# Fitting a nanobody to a helical face of a DUF2508 protein

The surface this nanobody covers is helical, with greasy side chains set among many charged ones. It belongs to a DUF2508 family protein from a Bacillota bacterium. Every structure and change in binding here is computed, not measured.

Target sequence, possibly a single domain: MKEFSFRKRSKQAPEETTLEDEVRAACREWQLAEQIFREVQPEFIDSAILHWKSMEERYRVLLRRILSERTANEV

Starting nanobody: QVQLVETGGGLVQTGGSLRLSCKASGRLFDIYNSGWFRQAPGKERDFVAKINTFNGATTYADSVKGRFTISRDNASNMVYLLMNNLKPEDTAVYYCAAILPRPGALGFITAYYYWGQGTQVTVSS

This is the structural model for those sequences.
Amino acid sequence: MKEFSFRKRSKQAPEETTLEDEVRAACREWQLAEQIFREVQPEFIDSAILHWKSMEERYRVLLRRILSERTANEV
Amino acid sequence: QVQLVETGGGLVQTGGSLRLSCKASGRLFDIYNSGWFRQAPGKERDFVAKINTFNGATTYADSVKGRFTISRDNASNMVYLLMNNLKPEDTAVYYCAAILPRPGALGFITAYYYWGQGTQVTVSS
């Protein structure tokens, strides 16, 4: 839980499950990064906010992708 | 597609209590925040309570603070609203809402993607 694992040994995961899992993970990472920013000591504020905003952008991109797939599958 | 089904509404006397339940299903529901809204006849749908799924933080409308309690069971995908000390002005259709956590710029209305059908709560004098 404490390690960031952006590129881990990937195997056997289906692509559909992978996108959903990536969205879930990105949402959790974004929320955790916000909590850390709100609790960090003053000397670490700049680093924490940059990390928080990086996770936010990753979540936004993945969220946009999965919502686009849901719209495309709507009939 | 998130589906929400409310239960637990009914008729209750002033000062009474009710517990509303909302059963949720759907992909990614475990990341959605949850809320309760209500709509009285002739009025707009008003915020009642919400709970943050990540950290458990709750927010209440002033008119219900201290009387209502929202809670969520992530294992069962259930959301609850315990309503104590009910008053006639609490009479409304109560709606469960599932709220996707969205990074900025997505607007108010789209913050609540999914709604239940609602359950009637009637508080008599």
């Amino acid at each position: 839980m404490k390690e960031f694992s952006f590129r881990k040994r990937s195997k056997q995961a289906p692509e559909e499950t992978t996108l959903e899992d990536e969205v879930r993970a990105a949402c959790r990472e974004w929320q955790l990064a916000e909590q850390i920013f709100r609790e960090v000591q003053p000397e670490f504020i700049d680093s924490a906010i940059l990390h928080w905003k990086s996770m936010e952008e990753r979540y936004r991109v993945l969220l946009r992708r999965i919502l686009s797939e849901r719209t495309a599958n709507e009939v | 597609q998130v589906q929400l089904v409310e239960t637990g509404g009914g008729l209750v006397q002033t000062g009474g209590s009710l517990r509303l339940s909302c059963k949720a299903s759907g992909r990614l529901f475990d990341i959605y925040n949850s809320g309760w809204f209500r709509q009285a006849p002739g009025k707009e749908r008003d915020f009642v309570a919400k709970i943050n799924t990540f950290n458990g933080a709750t927010t209440y409308a002033d008119s219900v603070k201290g009387r209502f309690t929202i809670s969520r069971d992530n294992a069962s995908n259930m959301v609850y609203l315990l309503m104590n000390n009910l008053k006639p002005e609490d009479t409304a259709v109560y709606y469960c809402a599932a709220i996707l956590p969205r990074p900025g710029a997505l607007g108010f209305i789209t913050a609540y993607y999914y709604w239940g059908q609602g359950t009637q709560v009637t508080v008599s004098s």

Numbering runs sequentially along each chain, with no antibody scheme. Mutations are always in the nanobody, and each mutant is built on the baseline, the best design so far.

## L28Y, I31W, G104W, Y114Q

Does the nanobody stick better with L to Y at position 28, I to W at 31, G to W at 104 and Y to Q at 114?

Result: No, predicted binding is far worse, and the mutant cannot be placed reliably. In the baseline, CDR1's L28 rests on target E20, V23 and R24, and I31 on target R24 and C27. Aromatic rings may be too bulky there.

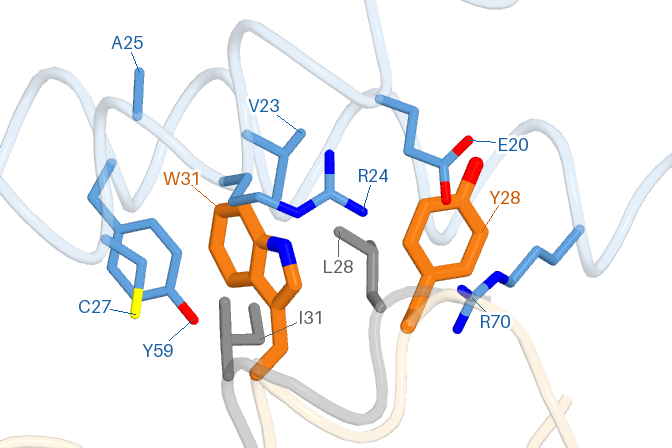
I31W and L28Y on the baseline pose near target V23, R24 and C27, with old side chains gray, new ones orange and target residues blue. Throughout, dashed lines are the polar contacts of just the one model drawn; the text goes by what most predictions agree on, which may be fewer bonds.

## L28T, R102P, G104D

Can I order L to T at position 28, R to P at 102 and G to D at 104 without losing binding?

Result: No, expect a steep drop, with no dependable pose. Threonine offers less greasy surface than leucine, and aspartate may put negative charge beside target E56, which G104 grazes.

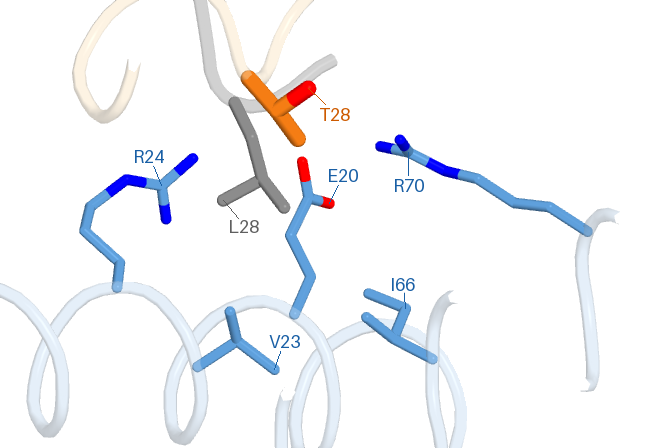
L28T on the baseline pose near target E20, V23 and R24.

## T53W, T110E, Y112D

Do T to W at position 53, T to E at 110 and Y to D at 112 strengthen, weaken or preserve binding?

Result: They strengthen it, by this estimate, and all three enter the baseline. T53 has no lasting contact, whereas W53 lays its broad ring against target C27, R28 and Q31. Neighbouring F54 also reaches target R28. Positions 110 and 112 make no stable contact before or after, so tryptophan is the likeliest contributor, though it is not tested alone.

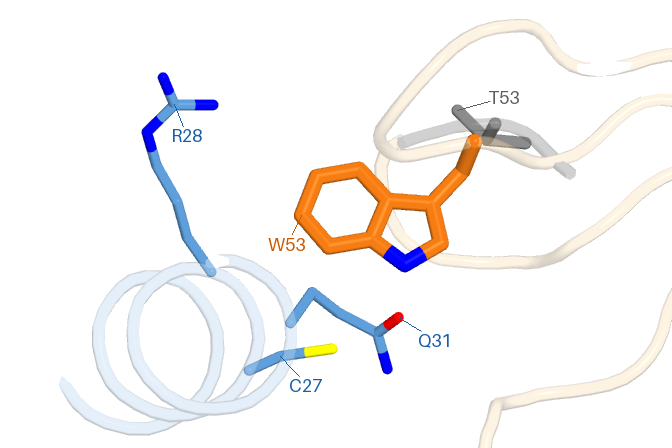
T53W with target C27, R28 and Q31.

## L28I, L100Y, P101V, P103K

Has binding improved with L to I at position 28, L to Y at 100, P to V at 101 and P to K at 103?

Result: No, predicted binding falls sharply, leaving no trustworthy pose. In the baseline's CDR3, P101 makes a backbone hydrogen bond to target Y59, and P103 nestles against target W30, E56, Y59 and R60. Proline restricts the backbone, so losing both may loosen the loop.

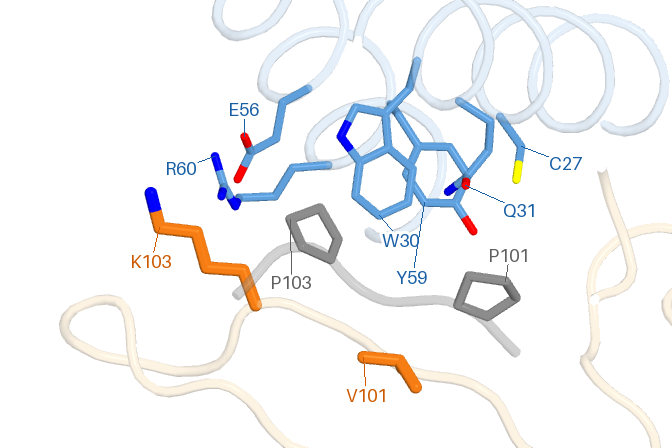
P101V and P103K on the baseline pose near target W30, E56, Y59 and R60.

## D30Y, F54Y, P101L

True or false: D to Y at position 30, F to Y at 54 and P to L at 101 leave binding about equal?

Result: False; predicted binding is much worse, and the placement is uncertain. Tyrosine cannot reproduce D30's salt bridge with target R24, one plausible cost alongside the lost proline.

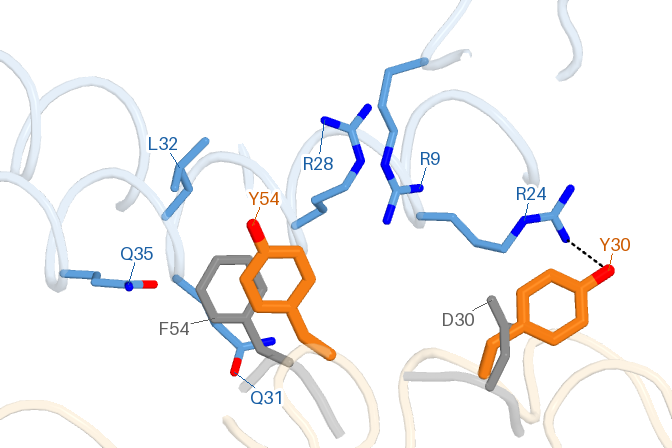
F54Y and D30Y near target R24, R28, Q31 and L32.

## I31V, W53Y, L100M, P101V

Good or bad for binding: I to V at position 31, W to Y at 53, L to M at 100 and P to V at 101?

Result: Very bad, in the prediction, and no convincing pose emerges. I31 and W53 both cover target C27, and shrinking them together may leave that patch poorly filled.

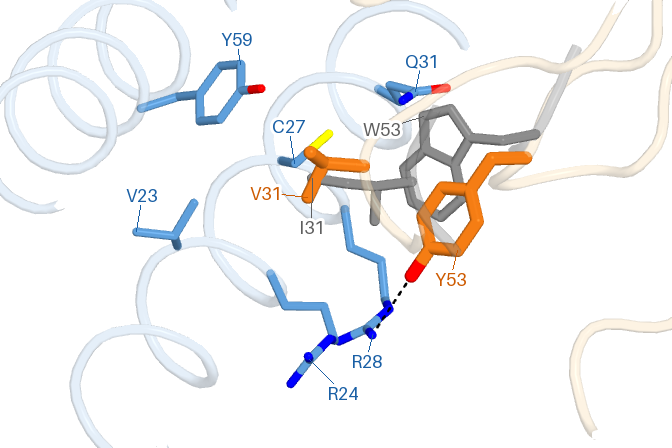
W53Y and I31V near target R24, C27, R28 and Q31.

## L28I, I31P, F54M, G104R

Does the nanobody grip better with L to I at position 28, I to P at 31, F to M at 54 and G to R at 104?

Result: No, computed binding is far weaker, with no settled pose. Proline may distort CDR1, while methionine lacks the flat ring that F54 sets against target R28, Q31 and L32.

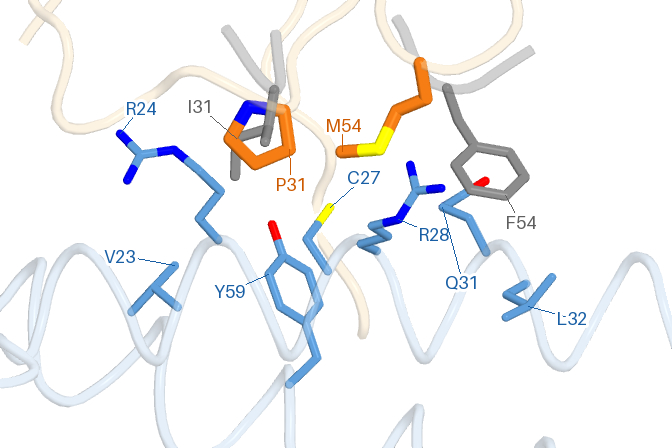
F54M and I31P on the baseline pose near target C27, Q31 and L32.

## N33D, N52I, R102G

Is it safe to order N to D at position 33, N to I at 52 and R to G at 102?

Result: No, a large loss is predicted, and the pose is unreliable. The old contacts do not explain it: neither asparagine holds the target, and R102 only brushes target W30, L63 and L67.

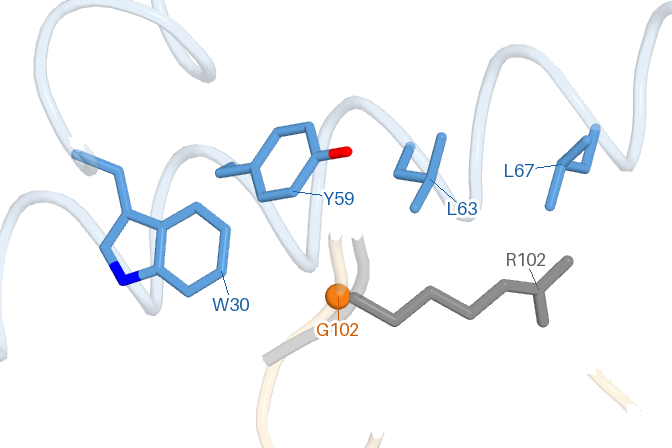
R102G near target W30, L63 and L67.

## L28G, W53F, R102E

What is the best estimate for L to G at position 28, W to F at 53 and R to E at 102?

Result: Binding weakens, by this estimate, and the nanobody shifts. G28 merely grazes target R24, giving up leucine's packing. F53 keeps target C27 and Q31 but misses R28, and D30 loses its salt bridge. Smaller side chains seem to anchor this end less well.

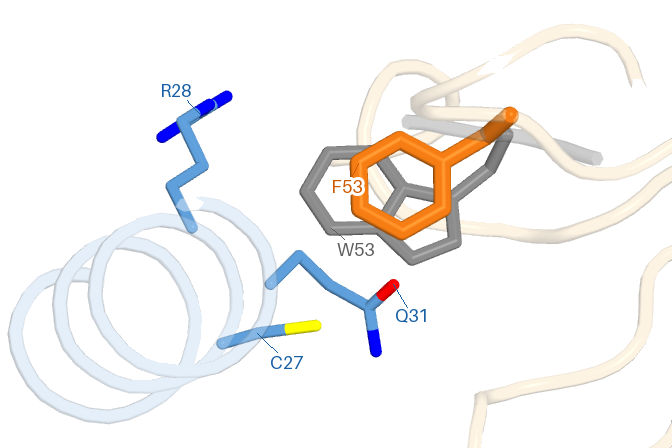
W53F with target C27, R28 and Q31.

## R27G, L28Y, L100Y, P103V

Is binding improved by R to G at position 27, L to Y at 28, L to Y at 100 and P to V at 103?

Result: No, modelled binding declines steeply, without a credible pose. Glycine removes the side chain that pairs with target E20, and the other mutations all replace packing residues, so no single cause stands out.

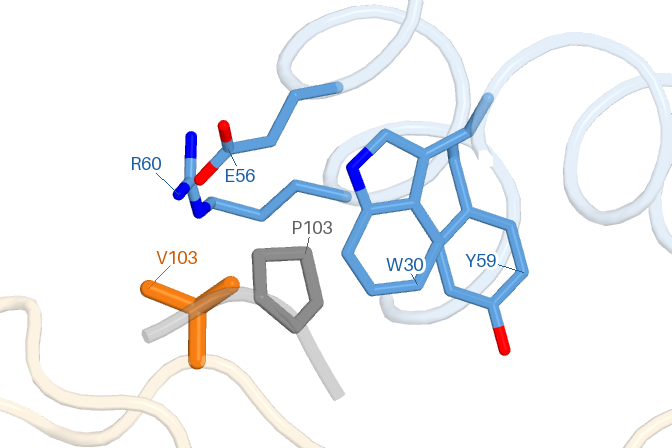
P103V on the baseline pose near target W30, E56, Y59 and R60.

## W53T, F54Q, R102L

True or false: W to T at position 53, F to Q at 54 and R to L at 102 bind about as well as the baseline?

Result: False; the mutant is predicted to bind worse. T53 loses tryptophan's packing, and Q54 keeps only target Q31. A new hydrogen bond from N52 to target Q31 apparently cannot make up for two missing rings.

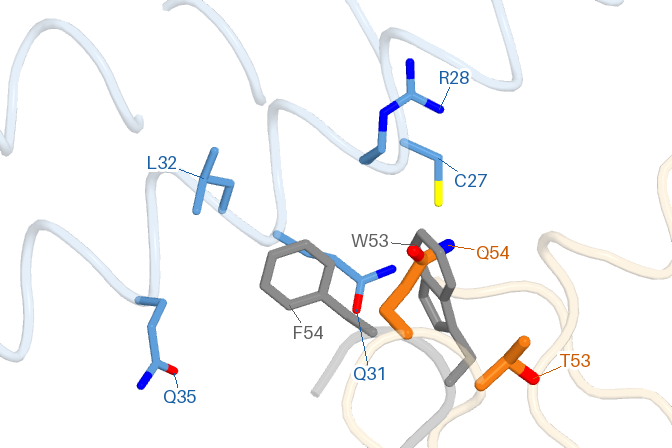
F54Q and W53T near target C27, R28, Q31 and L32.

## F54W, L100I, P103I

Good or bad: F to W at position 54, L to I at 100 and P to I at 103?

Result: Very bad, as computed, with the pose left in doubt. All three positions pack against the target in the baseline and all stay hydrophobic, suggesting that shape matters as well as greasiness.

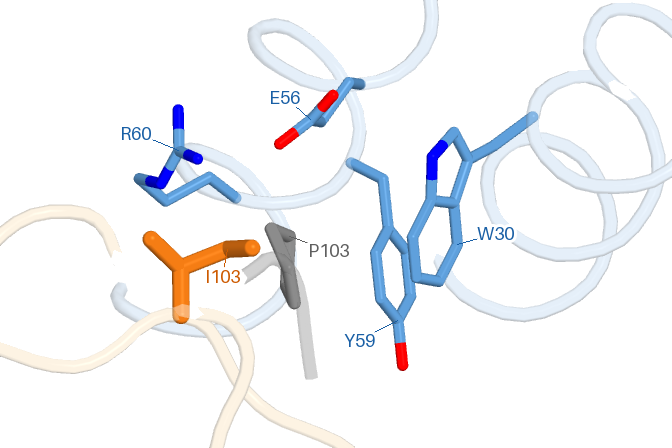
P103I on the baseline pose near target W30, E56, Y59 and R60.

## I99R, G104R, A105G, F108P

Does the nanobody stick better with I to R at position 99, G to R at 104, A to G at 105 and F to P at 108?

Result: Yes, predicted binding improves greatly, and all four join the baseline. Where G104 only skims target E56, R104 packs against it and makes a backbone hydrogen bond. G105 lightly touches target R60 and R64, while positions 99 and 108 still make no lasting contact.

Nearby, L106 reaches target R64, and P103 takes over target L63 from L100. CDR3 seems to settle differently, but the credit belongs to the set: R104 also appears in an earlier mutant that fares badly.

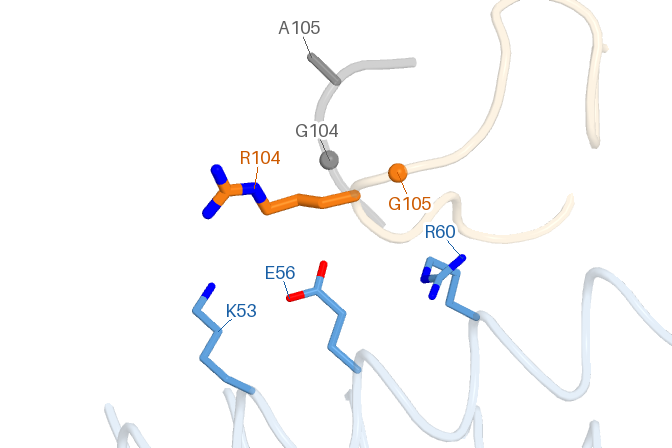
G104R and A105G near target K53, E56 and R60.

## F54Y, R102N, R104T

Can I order F to Y at position 54, R to N at 102 and R to T at 104 without losing binding?

Result: No, binding is expected to drop sharply. Y54 and N102 keep their predecessors' contacts, and T104 hydrogen bonds to target E56 and R60. However, P103 leaves target L63, and the baseline's salt bridge from E110 to target R64 disappears. Those indirect losses may outweigh the added hydrogen bonds.

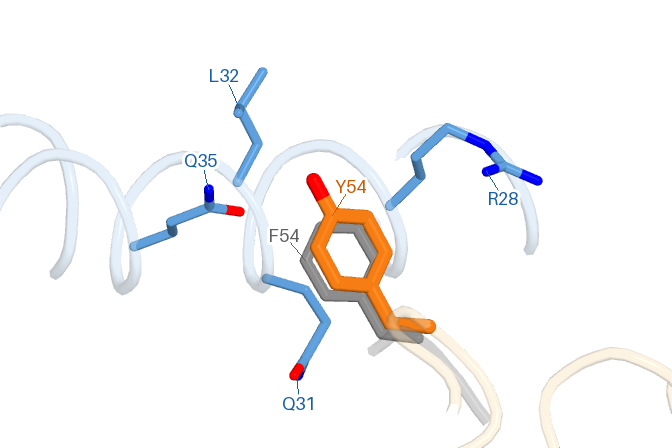
F54Y near target R28, Q31 and L32.

## I31F, P101E, P103D

Do I to F at position 31, P to E at 101 and P to D at 103 strengthen, weaken or preserve binding?

Result: They weaken it greatly, by this estimate, and no firm pose is found. Both baseline prolines lie against target W30. Acids probably suit that aromatic surface poorly, especially with target E56 nearby.

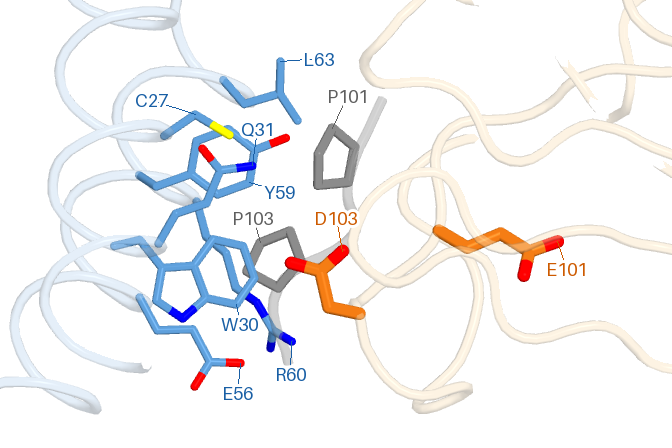
P103D and P101E near target W30, E56, Y59 and L63.

## R27Y, I31L, E110L

Has binding improved with R to Y at position 27, I to L at 31 and E to L at 110?

Result: No, predicted binding is far lower. Y27 removes a positive charge near target R70 and packs against target E20, I66 and R70, while L31 keeps isoleucine's partners. But L110 trades the salt bridge with target R64 for contact with L63. L28 also loses target V23, and P103 loses target W30. The new packing apparently cannot repay these losses.

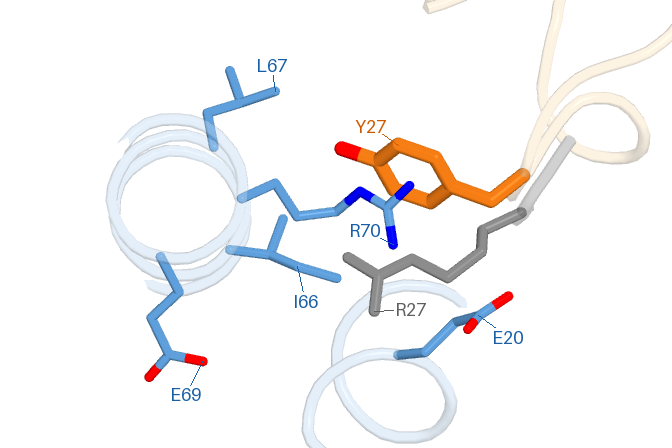
R27Y near target E20, I66 and R70.

## What this target wants

The best design, predicted to bind far better than the start and with a confident interface, carries W53, R99, R104, G105, P108, E110 and D112.

Final nanobody: QVQLVETGGGLVQTGGSLRLSCKASGRLFDIYNSGWFRQAPGKERDFVAKINWFNGATTYADSVKGRFTISRDNASNMVYLLMNNLKPEDTAVYYCAARLPRPRGLGPIEADYYWGQGTQVTVSS

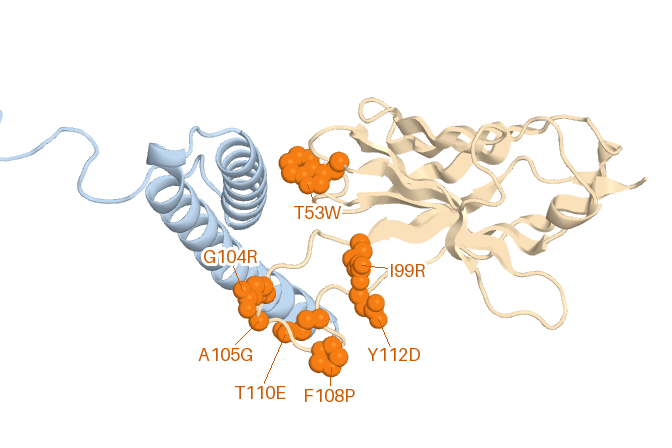
The final complex, with the target pale blue, the nanobody pale orange and mutated side chains as orange spheres.

In CDR1, the predictions favor aliphatic L28 and I31 over the target's V23, R24 and C27 patch, with acidic D30 pairing with target R24. R27 leans on target E20, and Y32 hydrogen bonds to target R70. In CDR2, they favor aromatic W53 and F54 across target C27, R28, Q31 and L32.

In CDR3, they favor prolines at 101 and 103 against target W30 and Y59, R104 beside target E56, and greasy L106 and acidic E110 at target R64.

They argue against replacing either proline, shrinking the CDR2 rings, putting aromatics at 28 or 31, or giving up the salt bridges to target R24 and R64. Since every mutant combines several mutations, these preferences remain inferences about individual positions.